Client: What surface of the target does this nanobody cover?

Consultant: It lies across a mostly helical face of a bacterial KTSC domain-containing protein, where hydrophobic side chains sit among charged and polar ones. All effects here come from computed interface scores, with no experiment behind them.

Client: The target sequence is: MPVQQIRGSSAIERVAYNPLSRELSVWFSGRRRYIYSDVPAEIYQSLCEAGSAGRFVNSAVRGRFDCRADPPRRRYPD

The starting nanobody is: DVQLQESGGGLVQAGGSLRLSCAASGSISSLFLVGWWRQAPGKEREFVARIIKNEGPGLADSVKGRFTISIDSAENTLALQMNRLKPEDTAVYYCFAYDKDSYWGQGTQVTVSS

Backbone model:
């Protein structure tokens, strides 16, 4: 799965896309990655050409595709 | 829902030029991403050029310096100006848009003869 280094002022360090599973991985500062499901390849290709990966993810990816963290976030009982 | 329709394809000699247009049913300038992908026989569909709202254009390395992508807000069209065409540019060219969902046109054939 190819990994693309991200340039610019975003908090995103790198991205990767698996075209068979259609999963987009996004690594934020601190090395936690978020995995977005059912992402069209065209969105990944466009993200790689974006001037600000953070802005692209916030406007085009976040809230539009289901997402999970890896490793999963811990949840504590009340 | 966005409907897209390409036009302007055809047969052209190597070194020549063509201009593709894509008409949209909604405001094209309001969409987050609009662009062109192409598919040659026996190959996967590949990125050509796109415009991201408020960021401007991006082009594949293979077409930089030869192709220009633009939006005509008055005509509500996305255009691809293709100059110095090569036989390897022969493909069906698809208009693509993304905002909440992805939308594709039907495609227009571009054939570049040597």
């Amino acid at each position: 799965m190819p990994v693309q280094q991200i340039r610019g002022s975003s908090a995103i360090e790198r991205v990767a896309y698996n075209p068979l599973s259609r999963e987009l991985s996004v690594w934020f500062s601190g090395r936690r990655r978020y995995i977005y499901s059912d992402v069209p390849a065209e969105i990944y290709q466009s993200l790689c050409e974006a001037g600000s990966a953070g802005r692209f993810v916030n406007s085009a990816v976040r809230g539009r595709f289901d997402c999970r963290a890896d490793p999963p976030r811990r949840r504590y009982p009340d | 829902d966005v409907q897209l329709q390409e036009s302007g394809g055809g047969l052209v000699q190597a070194g020549g030029s063509l201009r593709l247009s894509c008409a949209a049913s909604g405001s094209i300038s309001s969409l987050f991403l609009v662009g062109w992908w192409r598919q040659a026989p026996g190959k996967e569909r590949e990125f050509v050029a796109r415009i991201i709202k408020n960021e401007g254009p991006g082009l594949a390395d293979s077409v930089k310096g030869r192709f220009t992508i633009s939006i005509d807000s008055a005509e509500n069209t996305l255009a691809l100006q293709m100059n110095r065409l090569k036989p390897e540019d022969t493909a069906v060219y698809y208009c693509f848009a993304y905002d909440k969902d992805s939308y594709w046109g039907q495609g227009t054939q571009v054939t570049v003869s040597s």

Residues are numbered sequentially along each chain, not by an antibody scheme. What happens in the first trial, with F32L and L33Y in the binder's CDR1?

Consultant: The modelled interaction gets much weaker, and no reliable pose emerges. Originally both residues rest on the target's Phe56, with Phe32 also reaching its Ser59 and Ala60. Reshaping both may spoil that hydrophobic fit.

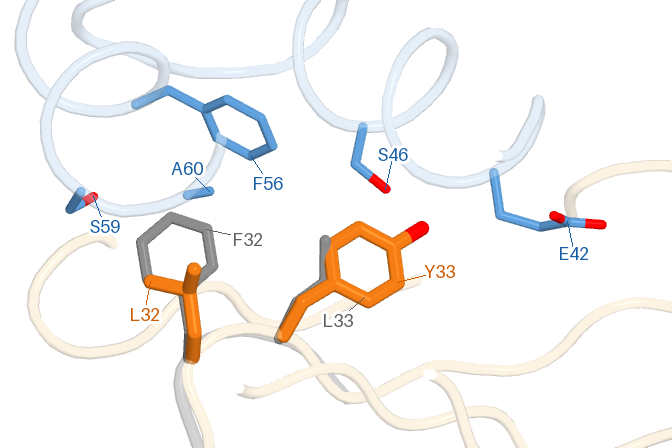
F32L and L33Y, overlaid on the earlier pose near Phe56, Ser59 and Ala60, with old side chains gray, new ones orange and target residues blue. The close-ups each come from a single predicted structure, whose polar contacts are dashed; the text goes by what most predictions agree on, which may be fewer bonds.

Client: And F32L with R50G in CDR2?

Consultant: That is far inferior to the start by the score, with no dependable placement. The binder's Arg50 lies against the target's Glu49 and hydrogen-bonds to its backbone. Glycine leaves no side chain for either job, though F32L may also contribute.

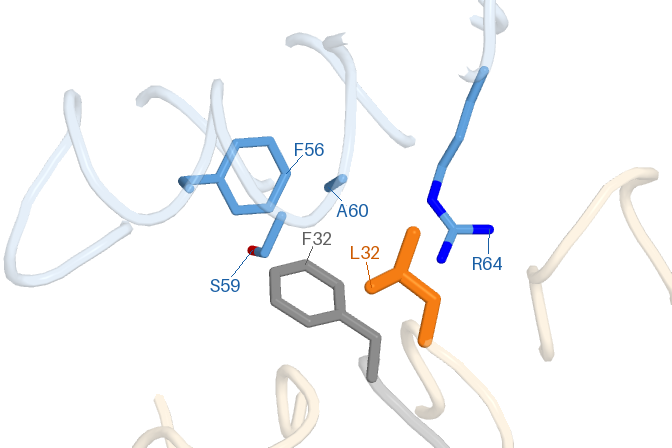
F32L beside the target's Phe56, Ser59 and Ala60.

Client: What about R50Y and I52L, both in CDR2?

Consultant: They are predicted to improve binding, giving a new running best. Tyr50 gives up arginine's contacts with the target's Glu49 and settles against its Ser46 and Phe56. Residue 52 shifts from the target's Ala50 and Phe56 to Ala60. An aromatic ring plausibly suits this partly hydrophobic patch, but neither edit is isolated.

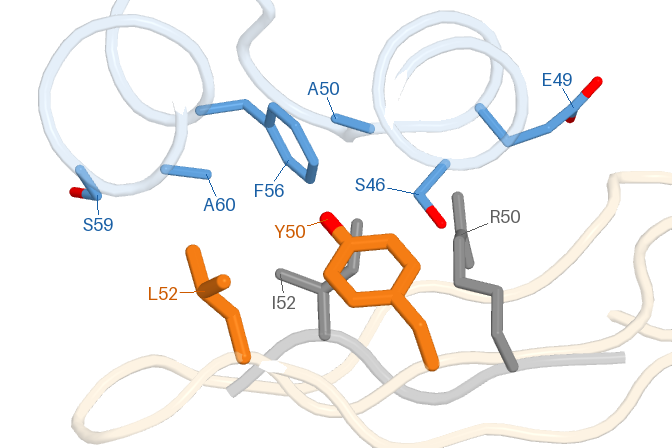
R50Y and I52L with the target's Ser46, Glu49, Phe56 and Ala60.

Client: How do E55D in CDR2 and K100N in CDR3 do?

Consultant: Computed binding is about level, so the running best stays. The binder's Glu55 makes a salt bridge with the target's Arg55 and a hydrogen bond to its Ser59, while the shorter aspartate only grazes them. Residue 100 just brushes the target's Arg64 either way. The contacts don't explain why losing those bonds costs so little.

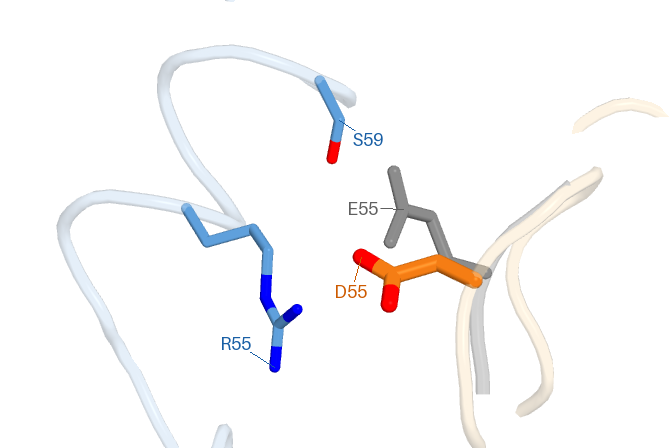
E55D next to the target's Arg55 and Ser59.

Client: Suppose we make L33Q and Y50H?

Consultant: That is computed to be highly unfavorable, and the pose becomes uncertain. The binder's Leu33 and Tyr50 both touch the target's Phe56. More polar replacements may cover that ring poorly.

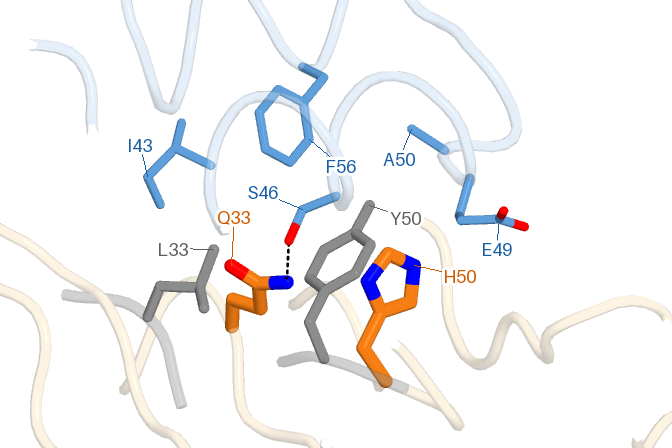
L33Q and Y50H around the target's Ser46 and Phe56.

Client: And L52P with Y98R in CDR3?

Consultant: Computed binding goes down sharply, without a trustworthy pose. In the running best, Leu52 meets the target's Ala60, and Tyr98 its Pro40, Ile43 and Phe65. Proline could distort the CDR2 backbone, while arginine would bring charge to a nonpolar patch.

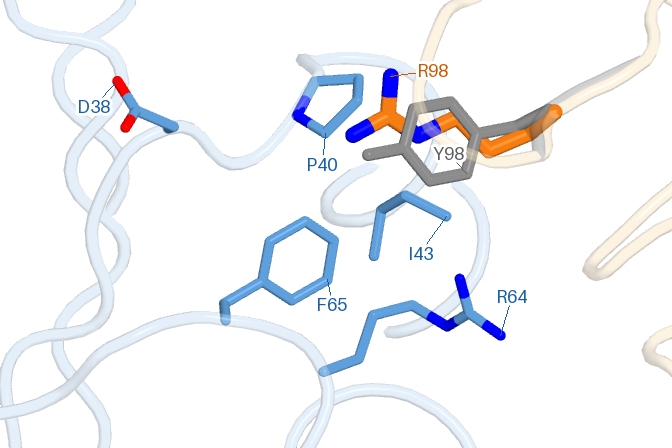
Y98R, overlaid on the earlier pose, near the target's Pro40, Ile43 and Phe65.

Client: What do L31F in CDR1 and Y98H do?

Consultant: The modelled interaction gets stronger, and both are carried forward. The binder's residue 31 has no lasting target contact before or after. His98 stays against the target's Pro40 and Ile43 but leaves Phe65. The smaller ring may fit more comfortably, or Phe31 may shape its loop; the contacts don't settle it.

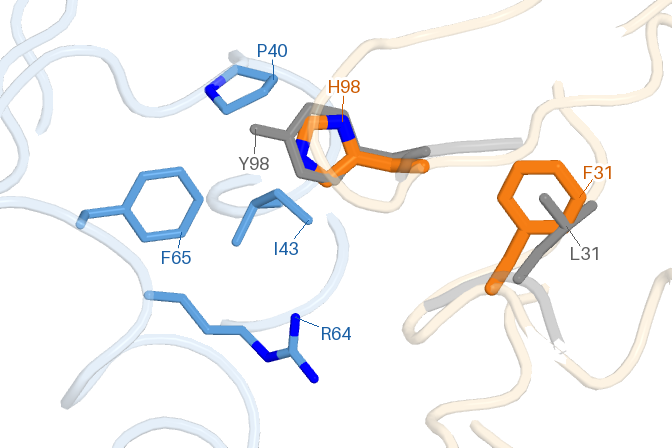
L31F and Y98H, with the target's Pro40, Ile43 and Phe65.

Client: What comes of F32G with L59F in CDR2?

Consultant: They are predicted to impair binding severely, leaving no convincing pose. The binder's Phe32 now lies against the target's Ala60 and Arg64, and glycine would remove that packing and loosen the loop. The binder's Leu59 only skims the target's Glu49, but a bulky ring there could also interfere.

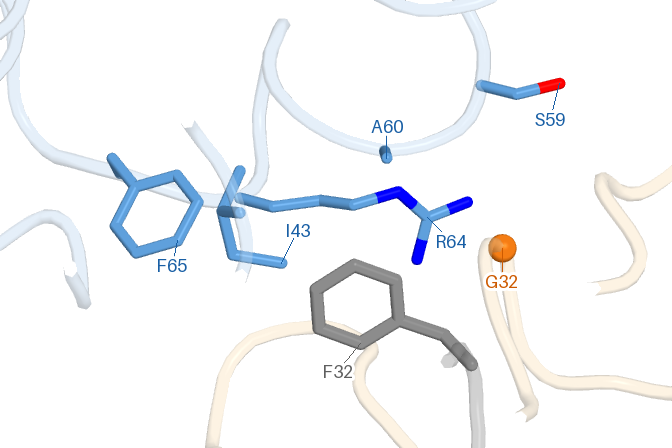
F32G near the target's Ala60 and Arg64.

Client: How about Y50F with D99T in CDR3?

Consultant: The pair is inferior to the running best by the score. Phe50 keeps the target's Ser46 and Phe56 and adds Ala50. Thr99 replaces aspartate's salt bridge to the target's Arg64 with hydrogen bonds. Contacts also appear elsewhere, including from the binder's Leu52 and Glu55 to the target's Ser59. The lost charge pairing or tyrosine hydroxyl may outweigh those gains.

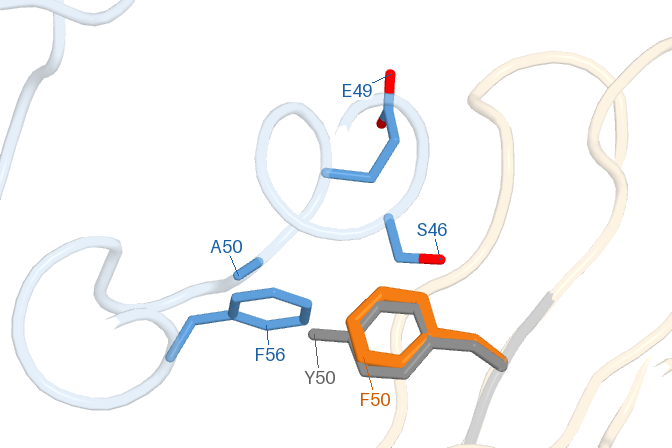
Y50F among the target's Ser46, Ala50 and Phe56.

Client: And F32L together with Y50G?

Consultant: The modelled interaction gets far weaker, and the binder has no well-defined placement. Glycine removes the ring covering the target's Ser46 and Phe56, probably leaving a gap. Leucine also replaces the ring against its Ala60 and Arg64, so the loss could come from either site.

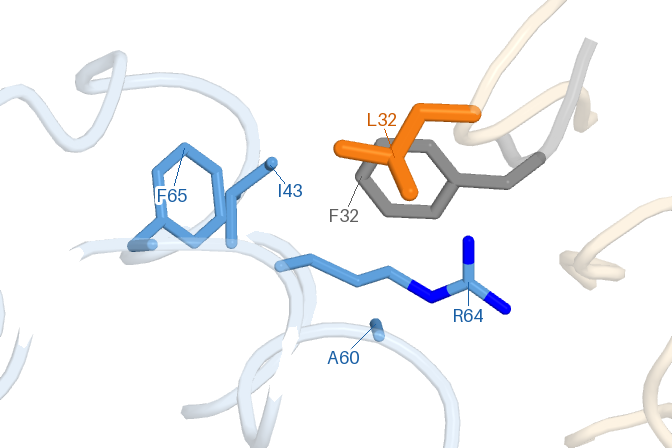
F32L beside the target's Ala60 and Arg64.

Client: What does F32V do alongside K100N?

Consultant: Computed binding goes up, and this becomes the running best. Val32 keeps the contacts with the target's Ala60 and Arg64, while the binder's residue 100 has no persistent contact in either form. The binder's Leu52 now reaches the target's Ser59, and its Glu55 hydrogen-bonds there. Compact valine may let CDR2 settle closer, although a contribution from K100N cannot be excluded.

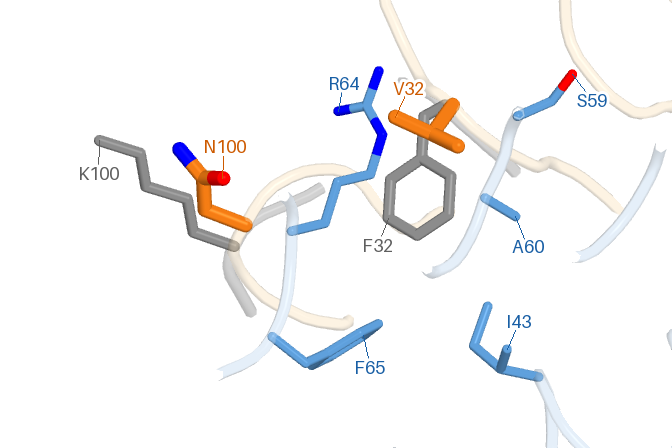
F32V and K100N, with the target's Ser59, Ala60 and Arg64.

Client: What about E55D and P57T in CDR2?

Consultant: The modelled interaction is essentially unchanged, so neither is kept. The binder's Asp55 holds the salt bridge to the target's Arg55 but loses Ser59, and the binder's residue 57 stays clear of the target. Elsewhere, the binder's Phe47 gains the target's Ser46 while its Leu52 loses Ala60. These small exchanges may cancel.

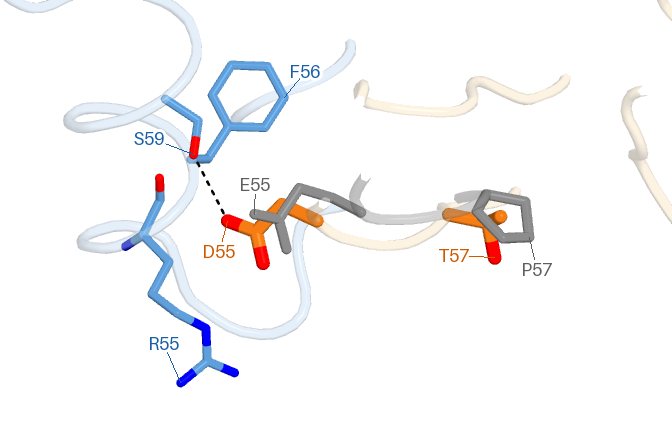
E55D and P57T, with the target's Arg55 and Ser59.

Client: And L33G with S102T in CDR3?

Consultant: That is predicted to impair binding greatly, with no credible pose. The binder's Leu33 spans the target's Ile43 and Phe56, whereas its Ser102 hardly reaches the target's Pro40. Emptying the hydrophobic space at 33 seems the likelier cause.

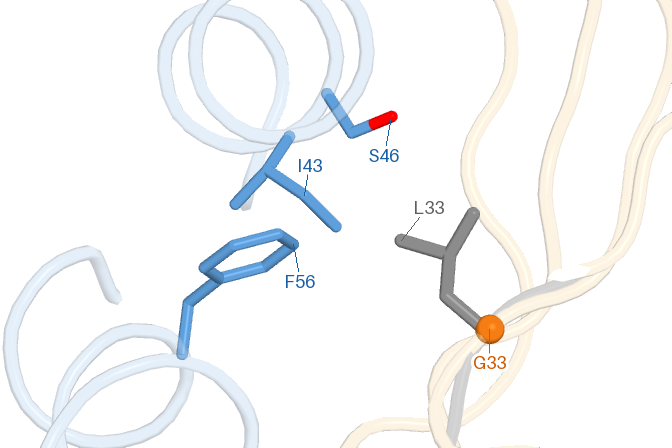
L33G, overlaid on the earlier pose, near the target's Ile43 and Phe56.

Client: How do Y50H and L52V compare?

Consultant: They are computed to be unfavorable. His50 hydrogen-bonds to the target's Ser46 and touches Glu49, but gives up tyrosine's contacts with Ala50 and Phe56. Val52 keeps the target's Phe56 but loses Ser59 and Ala60. Among other shifts, the binder's His98 gains a hydrogen bond to the target's Ala60 backbone, and its Leu33 trades Ile43 for Ser46. The new polar contacts apparently don't repay the lost hydrophobic coverage.

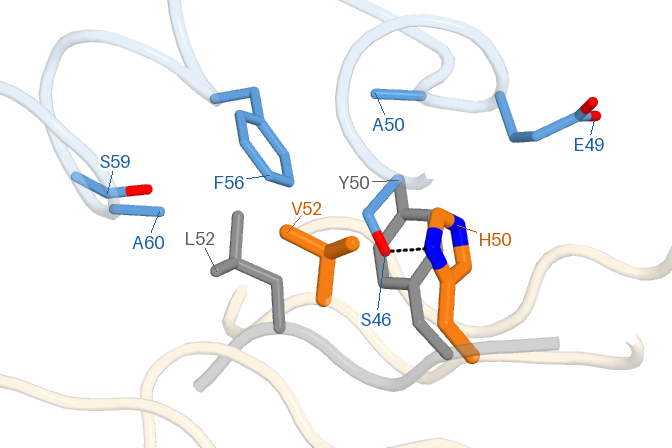
Y50H and L52V with the target's Ser46, Ala50, Phe56 and Ala60.

Client: What happens with L33H and F96K in CDR3?

Consultant: Computed binding goes down steeply, and the pose is unresolved. Histidine puts a polar ring where leucine meets the target's Ile43 and Phe56. The binder's Phe96 rests on the target's Glu42; lysine could in principle pair with that acid, but it lacks the ring's broad packing surface.

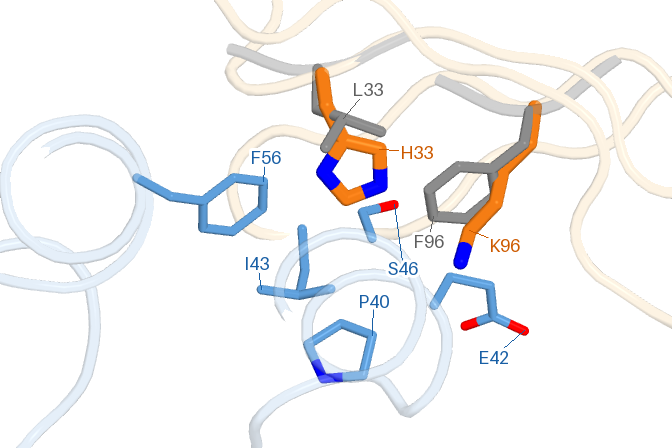
L33H and F96K, overlaid on the earlier pose, near the target's Glu42, Ile43 and Phe56.

Client: And L33N with H98M?

Consultant: By the score that is greatly inferior, again without a reliable pose. Asparagine is near leucine in size but brings an amide to the target's Ile43 and Phe56. Flexible methionine replaces a ring that, in the running best, touches the target's Pro40, Ile43 and Phe65. Either could unsettle this nonpolar region.

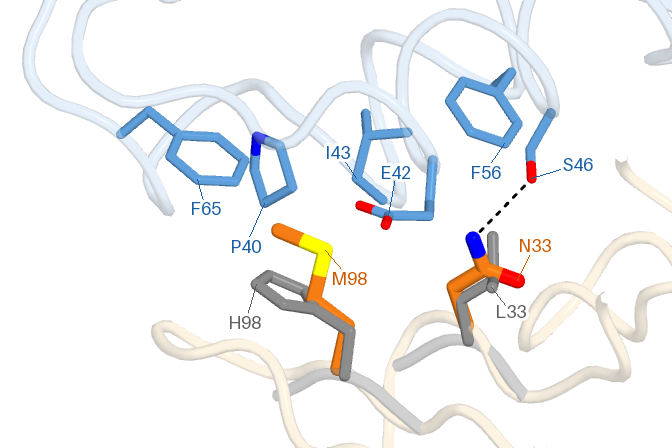
L33N and H98M around the target's Pro40, Ile43, Phe56 and Phe65.

Client: What about L33F with F96A?

Consultant: The modelled interaction gets much weaker, with no clear placement. Phenylalanine keeps the binder's position 33 hydrophobic but may be too bulky beside the target's Ile43 and Phe56. Alanine, meanwhile, removes most of the side chain lying on the target's Glu42.

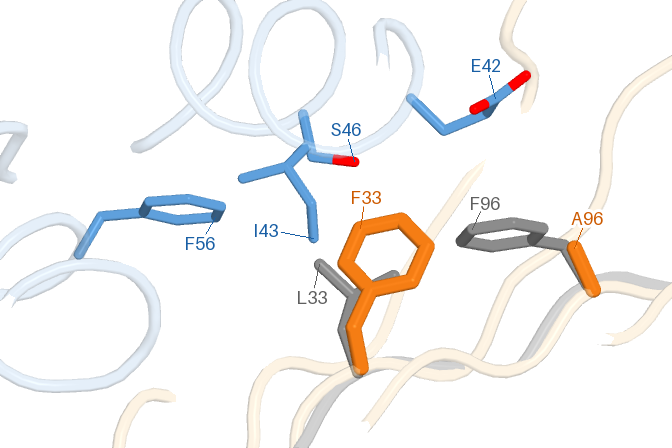
L33F and F96A, overlaid on the earlier pose, near the target's Glu42, Ile43 and Phe56.

Client: Which design is best overall?

Consultant: The one carrying L31F, F32V, R50Y, I52L, Y98H and K100N. It is far superior to the start by the score, though its predicted interface is only moderately confident.

Its sequence is: DVQLQESGGGLVQAGGSLRLSCAASGSISSFVLVGWWRQAPGKEREFVAYILKNEGPGLADSVKGRFTISIDSAENTLALQMNRLKPEDTAVYYCFAHDNDSYWGQGTQVTVSS

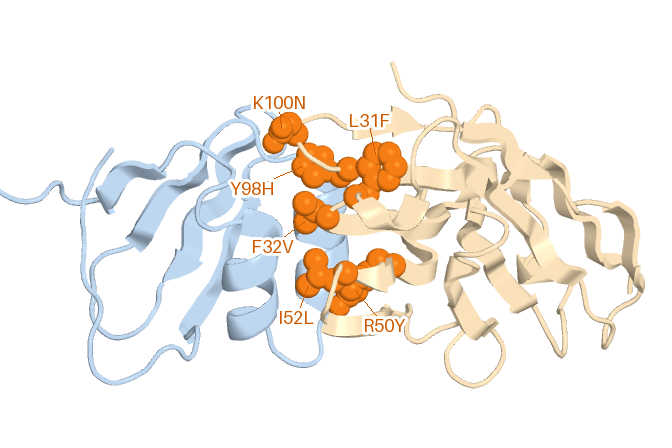
The whole final complex, with the target pale blue, the binder pale orange and side chains that differ from the start as orange spheres.

Client: So what does this target want from a binder?

Consultant: The predictions favor well-fitted hydrophobic coverage of the target's Phe56 and its neighbors, supplied by the binder's Leu33, Tyr50 and Leu52. They also favor a compact valine at the binder's 32, against the target's Ala60 and Arg64, and a ring such as histidine at 98, against its Pro40, Ile43 and Phe65.

Around that center, the binder's Trp37, Phe96 and Trp104 lie on the target's Glu42, Trp37 hydrogen-bonds to its Gln45, and the binder's Phe47 meets its Glu49. An acid at the binder's 55 can pair with the target's Arg55, with glutamate and aspartate faring alike. The binder's Asp61 remains near the target's Glu49, a possible repulsion that no trial addresses.

The predictions argue against replacing the binder's Leu33 or Phe96, against glycine or leucine at 32, glycine or histidine at 50, proline or valine at 52, and arginine or methionine at 98. Since every trial combines edits, these are patterns across variants, and no single residue's effect is established.